# Designing a minibinder against a bS18 acetyltransferase

The target was [ribosomal protein bS18]-alanine N-acetyltransferase from unclassified Candidatus Arthromitus.

Target sequence: MIDFKKIHVKKSNSSHINSIYLISKSNIKNSWSIESFNDDFNNIFSEYFSLMYENKIIGFISIWVIIDEVTITNISIHNEYKGIGLSNYLMDYLINNYDNYTILLEVRESNKIAINLYKKFKFKEIGRRNNYYKFPSEDAIIMKKF

Starting binder sequence: MSIEELIKELVRLFPKYVDTKDEKTLAEIFATLAKLAEKGITYYINDDEVRVFLDGGKLMPFIPARPPGQ

Co-folded model of the target and the binder:
């Protein structure tokens, strides 16, 4: 049984990156390598936030913050913790902490669960990139809040 | 344009070029890179990524052609 009082979001540190990689690898088709996560974590415009259950990392969100725009680059929940709305904690944290920013993302056309999550948080489809994703090849839907 | 604004343009333009192969978009990318070069900033670009070398190459911002899917 999950005690929701023990769930919180915190800024990720370098010790979180292996867990973030493993969560991403288990959930995302053709996900980034550990090397790509390390490179992105060290980008000057990247911010990473871990969803914690006590001391366990059970999800994360990663973003780029450039001037007045935020791009969501990754969001994922540990498989054992999916299906109970925990991604809302990460989205709420993002929206509350970046309320003056335009927020953009790309998402696989087939990922209806994620698309519906983003629509719940007032994102709207603004475009499409043909065959943007690989293995499998798939269109990306571009979504924007604000 | 500031260095940060030029990086923002690359973040916008590079995935668009990868998606469309539009020659106008490619020209905009190289115009943006030329403005960085005017500021003494070197870069690396291929089909998968752009890197910009700041602070004498100690900071190497990474702009992938295809962020991971969600």
């Amino acid at each position: 049984m999950i005690d929701f009082k023990k769930i919180h979001v915190k800024k990720s540190n370098s010790s979180h990156i292996n867990s973030i990689y493993l969560i991403s690898k288990s959930n995302i088709k053709n996900s980034w390598s550990i090397e790509s996560f390390n490179d992105d974590f060290n980008n000057i415009f990247s911010e990473y936030f871990s969803l914690m259950y006590e001391n366990k990392i059970i999800g994360f969100i990663s973003i780029w913050v450039i001037i007045d725009e935020v791009t969501i680059t990754n969001i994922s929940i540990h498989n054992e913790y999916k299906g109970i709305g925990l991604s809302n904690y990460l989205m709420d944290y993002l929206i509350n902490n970046y309320d003056n920013y335009t927020i953009l993302l790309e998402v696989r056309e087939s990922n209806k669960i994620a698309i519906n999550l983003y629509k719940k948080f007032k994102f709207k489809e603004i475009g499409r990139r043909n065959n943007y994703y690989k293995f499998p090849s798939e269109d990306a839907i571009i979504m924007k809040k604000f | 344009m500031s260095i940060e604004e030029l990086i923002k343009e690359l973040v916008r333009l590079f995935p668009k070029y990868v998606d469309t192969k539009d020659e106008k978009t490619l020209a905009e990318i190289f115009a943006t890179l030329a403005k960085l070069a005017e500021k003494g900033i070197t870069y690396y670009i291929n089909d998968d990524e752009v890197r910009v070398f700041l602070d004498g190459g100690k900071l190497m911002p990474f702009i992938p052609a295809r962020p991971p899917g969600q």

All structures and effects on binding described here were predicted by computer, not measured in a laboratory.

## The binder's strands and C-terminal tail

Bearing the R51K mutation, the binder was predicted to bind with about the same strength. Arg51, on its second strand, formed a salt bridge with the target's Asp39, and lysine preserved that bridge. Either positive side chain seemed adequate, and the starting design remained the baseline.

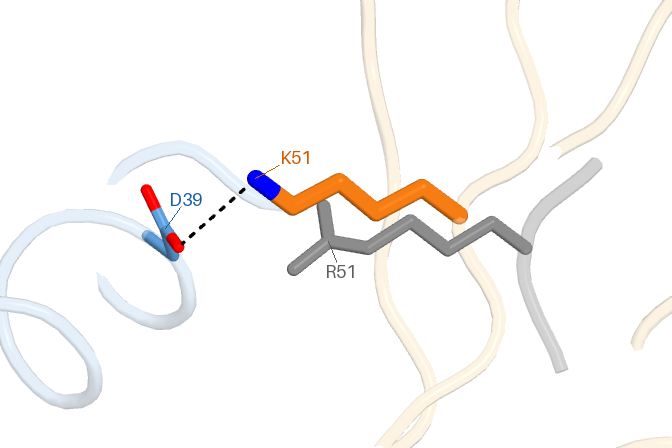
R51K beside the target's Asp39, with the old side chain in gray, the new one in orange and target residues in blue. Throughout, dashed lines are the polar contacts of just the one model drawn; the description keeps to bonds found in a majority of the models.

In the next step, P67F was predicted to strengthen binding. Pro67, in the binder's tail, had rested against the target's Tyr132. Phenylalanine reached Trp64, Thr71, Thr73 and Glu106 on the target's strands, while its backbone hydrogen-bonded to Tyr132. The large ring probably covered surface that proline could not reach. P67F joined the baseline.

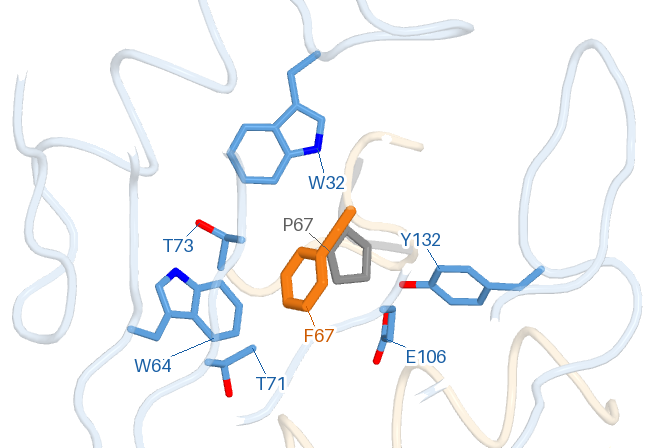
P67F among the target's Trp32, Trp64, Thr71, Thr73, Glu106 and Tyr132.

Variant M60A came out as affinity-lowering in the prediction. Met60, on the binder's third strand, only grazed the target's Asn43, and alanine did the same. The contacts did not explain the loss, and methionine stayed.

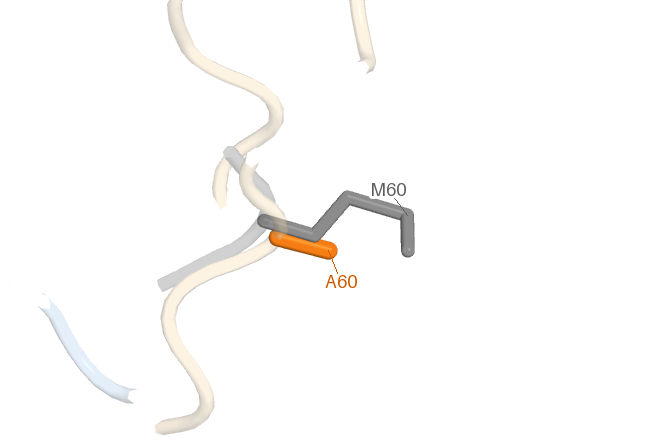
M60A, with no target residue near enough to be drawn.

The computed result for A65H was weaker binding. Both alanine and histidine at this tail position made only slight contact with the target's Tyr132. Farther away, the binder's Asp19 lost its contact with the target's Arg129 and its hydrogen bond to the backbone of Asn130. The larger residue may have shifted how the binder sat, and it was not kept.

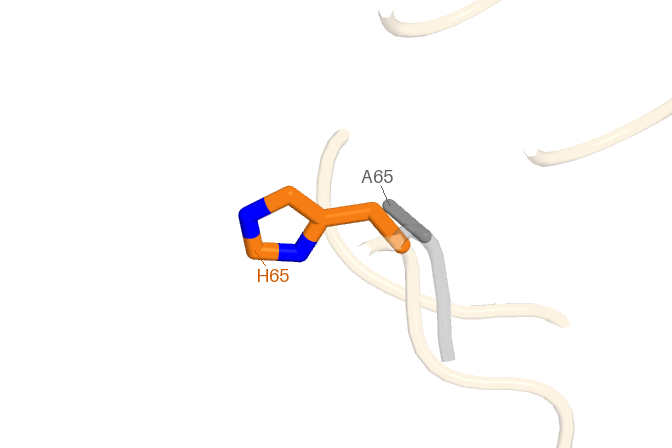
A65H, with no target residue within drawing range.

## The first helix and third strand

With P15D, predicted affinity worsened. Pro15, in the binder's first helix, lay at the fringe of the target's Arg129 and Tyr132. Aspartate gained a salt bridge and a backbone hydrogen bond to Arg129, and the binder's Asp19 also paired with that arginine. However, Asp19 lost its bond to the target's Asn130, and the binder's Glu5 left the target's Ile67. Charged groups must shed water to pair up, and that cost may have outweighed the new bridges. The baseline was unchanged.

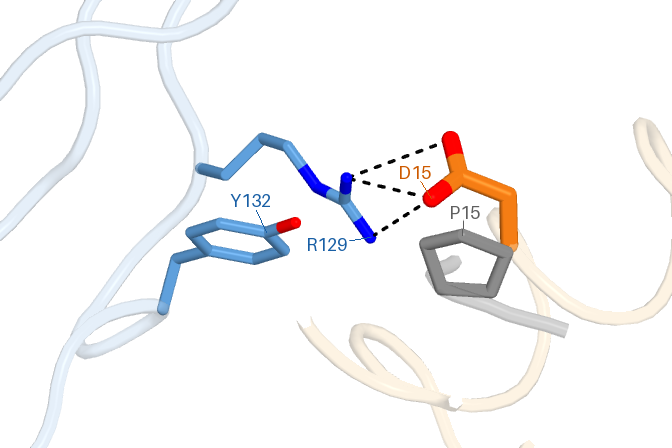
P15D near the target's Arg129 and Tyr132.

Bearing E5V+F62N, the binder was predicted to bind far less strongly. Its Glu5 had leaned on the target's Ile67, while Phe62, on the third strand, lay across the target's Ser36, Asp39 and Asp40 and bonded to Asn43 through its backbone. The variant could not be placed reliably, so its contacts were unknown. Losing the broad ring was a plausible cause, but the two mutations could not be separated. Both were dropped.

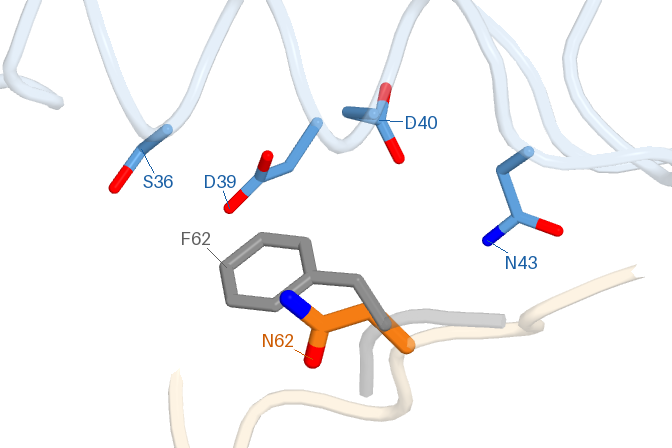
F62N with the target's Ser36, Asp39, Asp40 and Asn43.

## The tip of the tail

Q70F was predicted to weaken binding greatly. The binder's terminal Gln70 had touched the target's Ile75, hydrogen-bonded to Tyr118 and bonded through its backbone to Asn111. No trustworthy binding arrangement emerged with phenylalanine, whose ring lacks glutamine's hydrogen-bonding amide and may have been too bulky here. Glutamine stayed.

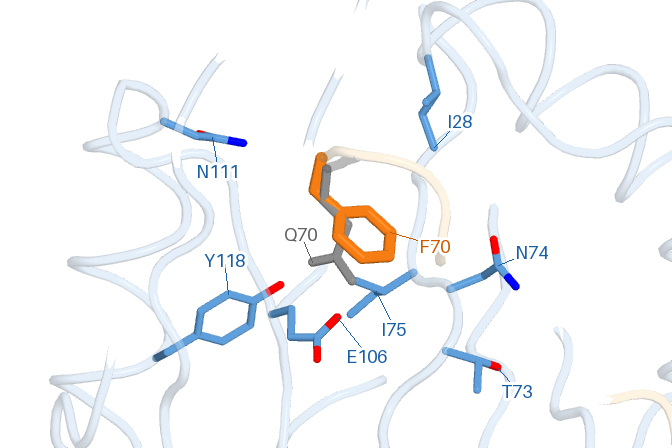
Q70F amid target residues including Ile75, Asn111 and Tyr118.

Variant P68F was computed to be strongly affinity-lowering. The binder's Pro68 had nestled against the target's Ile28, Trp32 and Asn74, and the variant's position on the target was uncertain. Proline is compact and restrains the backbone, so phenylalanine may have both crowded the site and loosened the tail. It was discarded.

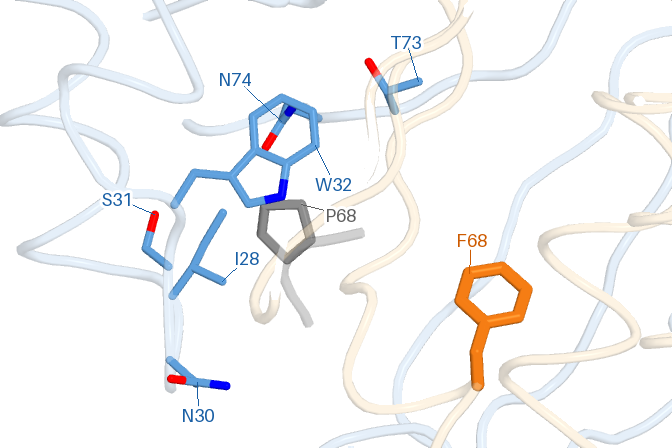
P68F, overlaid on the earlier design's pose, near the target's Ile28, Trp32 and Asn74.

The prediction for G69V was much weaker binding. The binder's Gly69 had only brushed the target's Ile28, Lys29, Arg108 and Tyr133, yet with valine the complex could not be modelled with confidence. Valine branches right next to the backbone and has no polar side-chain group, either of which might have suited this spot poorly. The baseline kept glycine.

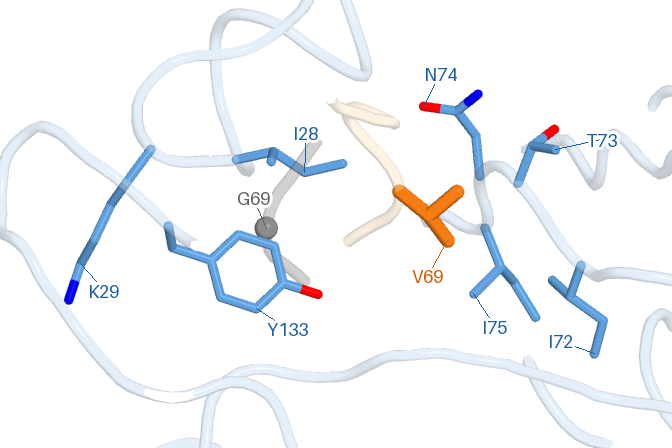
G69V, overlaid on the earlier design's pose, near target residues including Ile28, Thr73, Asn74 and Tyr133.

## The surfaces around the target's Phe45, Trp64 and Arg129

With P61F, predicted affinity improved. Pro61, on the binder's third strand, had contacted the target's Ile44 and Phe45. Phenylalanine spread across Asn43, Phe45, Trp64 and Ile66, a largely hydrophobic patch well suited to an aromatic ring. The binder's neighboring Met60 also gained a backbone-to-backbone hydrogen bond with the target's Ile44, perhaps because removing proline let the strand settle differently. P61F was carried forward.

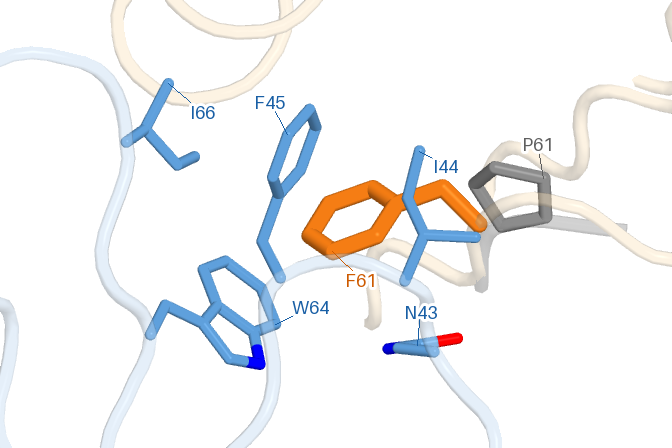
P61F against the target's Asn43, Ile44, Phe45, Trp64 and Ile66.

Bearing P15A, the binder was predicted to bind much more strongly. Pro15 had by then been resting against the target's Arg129. Alanine made a backbone hydrogen bond to that residue, and the binder's Asp19 gained a salt bridge with it, although a few contacts elsewhere were lost. Alanine favors helices, whereas proline tends to disrupt them. Aspartate had produced similar links to Arg129 on an earlier baseline without helping, so the advantage probably lay in being small, neutral and helix-friendly. P15A entered the baseline.

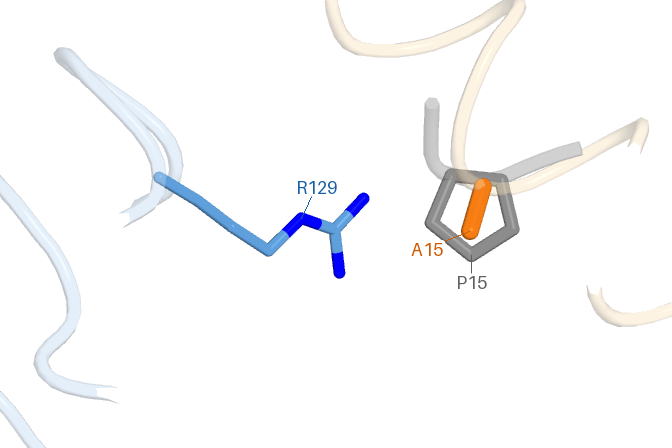
P15A beside the target's Arg129.

V11A+F62Y was predicted to weaken binding. In the binder's first helix, Val11 had pressed against the target's Trp64, which alanine hardly reached. Tyr62 kept the contacts of Phe62 and added a hydrogen bond to the target's Ser36. Reduced hydrophobic contact at position 11 was a reasonable suspect, but neither mutation was tested alone, and neither was retained.

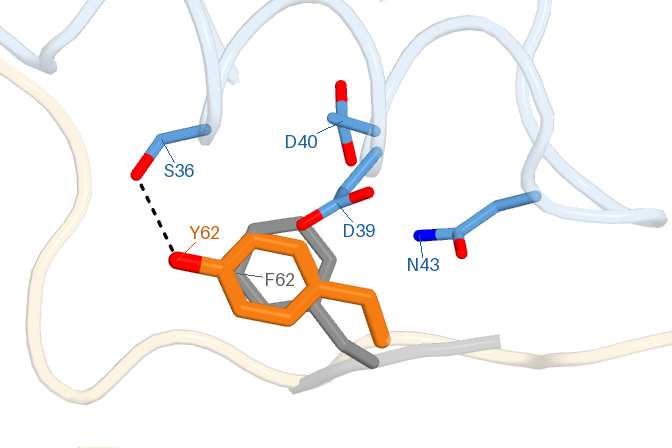
F62Y with the target's Ser36, Asp39, Asp40 and Asn43.

Variant A65P was modelled as strongly affinity-lowering. The binder's Ala65 had skimmed the target's Tyr132, whereas proline lightly touched Trp32 and Ser36. The backbone hydrogen bond from the binder's Ala15 and the salt bridge from its Asp19, both to the target's Arg129, disappeared. As with histidine, a change here disturbed distant contacts, suggesting that this position helped set the binder's placement. Alanine stayed.

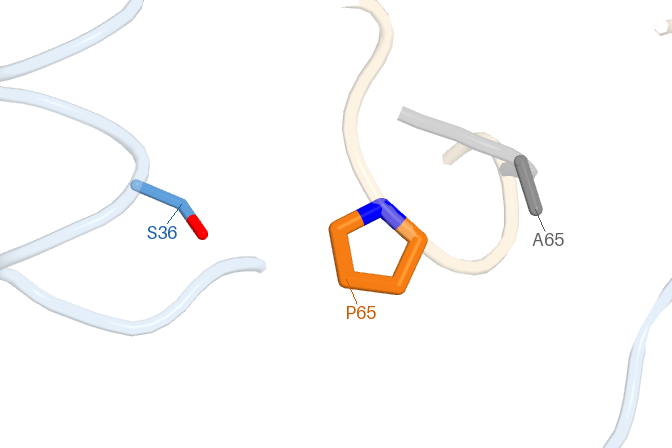
A65P near the target's Ser36.

## The edge along the target's Ile44

The calculation for L59H+M60S pointed to weaker binding. Leu59, in the loop before the binder's third strand, had touched the target's Asp39, while histidine lay against Ile44. Ser60 preserved the backbone hydrogen bond to Ile44 but lost methionine's packing against it, and the binder's Phe61 also left Ile44. Polar replacements may have suited this hydrophobic residue poorly, though this step could not apportion the loss. The baseline stood.

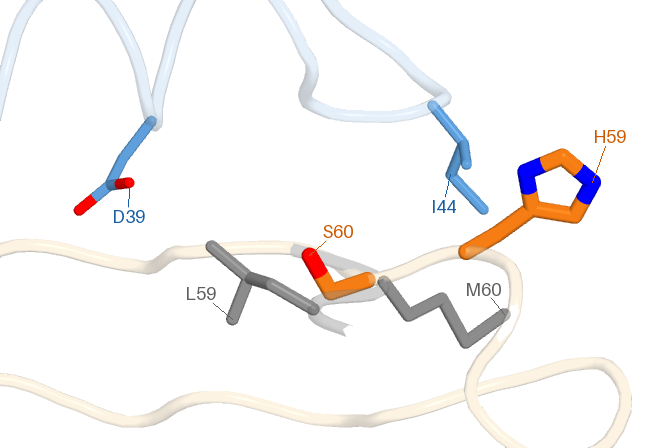
L59H+M60S beside the target's Asp39 and Ile44.

With M60S+I63L, predicted affinity worsened sharply. In the baseline, the binder's Met60 lay against the target's Ile44, and its Ile63 against the target's Trp64. The variant had no dependable placement, leaving no contacts to compare and no way to blame either mutation individually. The pair was set aside.

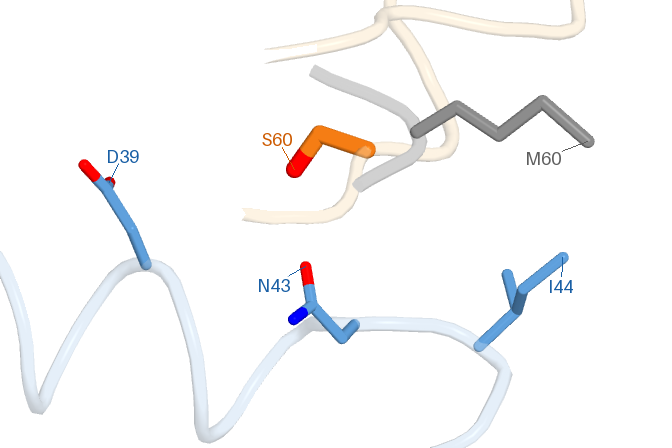
M60S with the target's Asp39, Asn43 and Ile44.

Bearing M60S alone, the binder was predicted to bind less strongly. Serine lost both the packing and the backbone hydrogen bond with the target's Ile44, merely skirting Asn42, Asn43 and Ile44. Together with M60A, this suggested that a long hydrophobic side chain helped support the binder's strand. Serine could have accounted for the decline with L59H, but its effect alone was smaller than the drop alongside I63L. Met60 was retained.

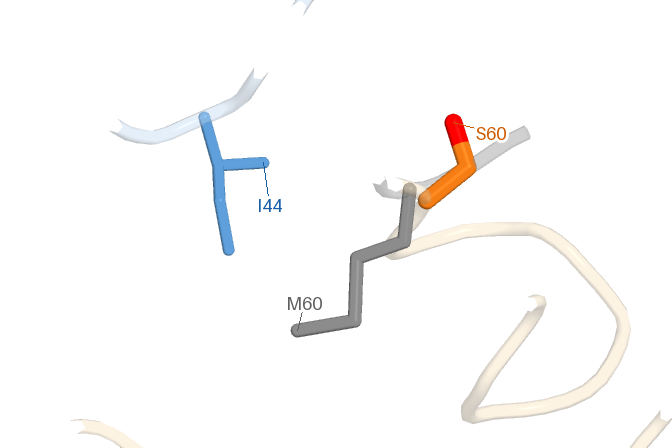
M60S beside the target's Ile44.

E4F was predicted to leave binding about unchanged. Glu4, early in the binder's first helix, contacted the target's Ile67. Phenylalanine kept that contact and reached the target's Ile44, but the binder's Phe61 lost its own contact with Ile44. The gain and loss may have cancelled, and the baseline kept glutamate.

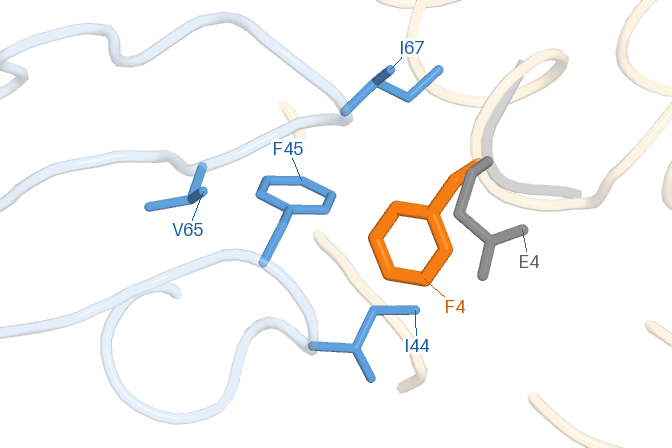
E4F near the target's Ile44, Phe45, Val65 and Ile67.

## The third strand and tail along the target's sheet

Variant I63L+G69N was predicted to be affinity-enhancing. Leu63 lay against the target's Trp64, as isoleucine had. Where Gly69 had made only glancing contacts, asparagine rested against the target's Asn74 and hydrogen-bonded to Tyr118 and to the backbones of Ile75 and Glu106. Its own backbone bonded to the backbone of Thr73 and to Tyr133. The binder's Gln70 gave up its bond to Tyr118, gaining one to the target's Arg108 and contact with Ile28.

Unlike valine, asparagine has an amide that can both donate and accept hydrogen bonds. This network made G69N the likelier contributor, although neither mutation was isolated. Both were kept.

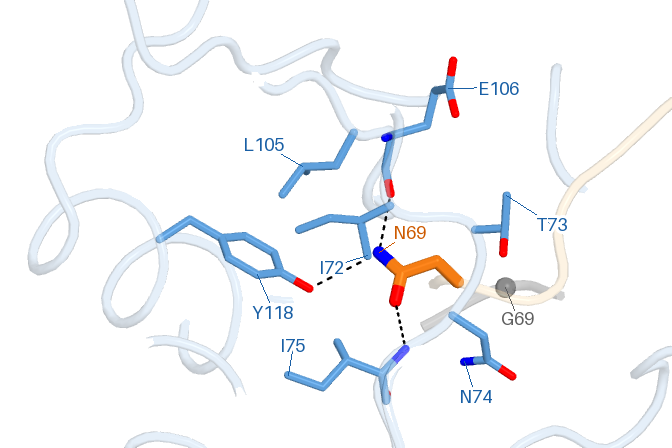
G69N, with the old binder overlaid on the new pose, among target residues including Thr73, Asn74, Ile75, Glu106 and Tyr118.

## The complete interface

The best design overall carried P15A+P61F+I63L+P67F+G69N. It was predicted to bind far better than the starting design, with a confidently modelled interface.

Final binder sequence: MSIEELIKELVRLFAKYVDTKDEKTLAEIFATLAKLAEKGITYYINDDEVRVFLDGGKLMFFLPARFPNQ

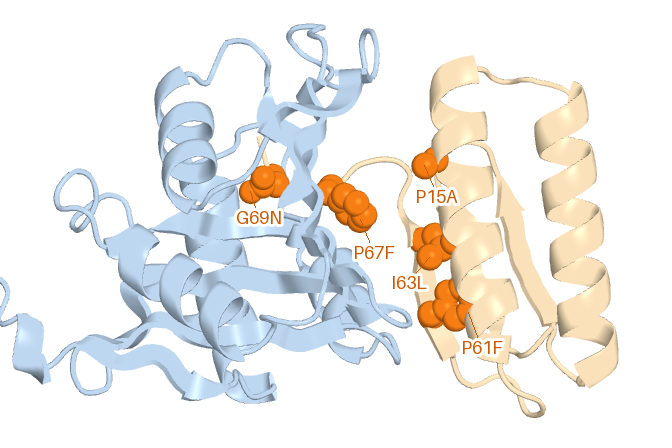
The final complex, with the target in pale blue, the binder in pale orange and side chains that differ from the start as orange spheres.

## What this target wants from a binder

The predictions favored hydrophobic coverage around the target's Ile44, Phe45 and Trp64, with methionine at binder position 60 and phenylalanine at 61 and 67. Val11, Phe62 and Leu63 also lined the interface, though these positions were only changed in pairs. Near the target's Arg129, alanine was preferred at binder position 15, with the binder's Asp19 supplying the salt bridge. Either arginine or lysine at 51 served the target's Asp39.

In the binder's tail, the predictions favored a small alanine at 65, a compact proline at 68 and polar amides at the tip: glutamine at 70 and, tested only alongside Leu63, asparagine at 69.

They disfavored short side chains at 60, aspartate at 15, histidine or proline at 65, valine at 69 and phenylalanine at 68 or 70. Replacing proline with an aromatic ring was predicted to help at 61 and 67, where the ring reached additional target surface, but to hurt at 68, where proline already appeared to fit closely.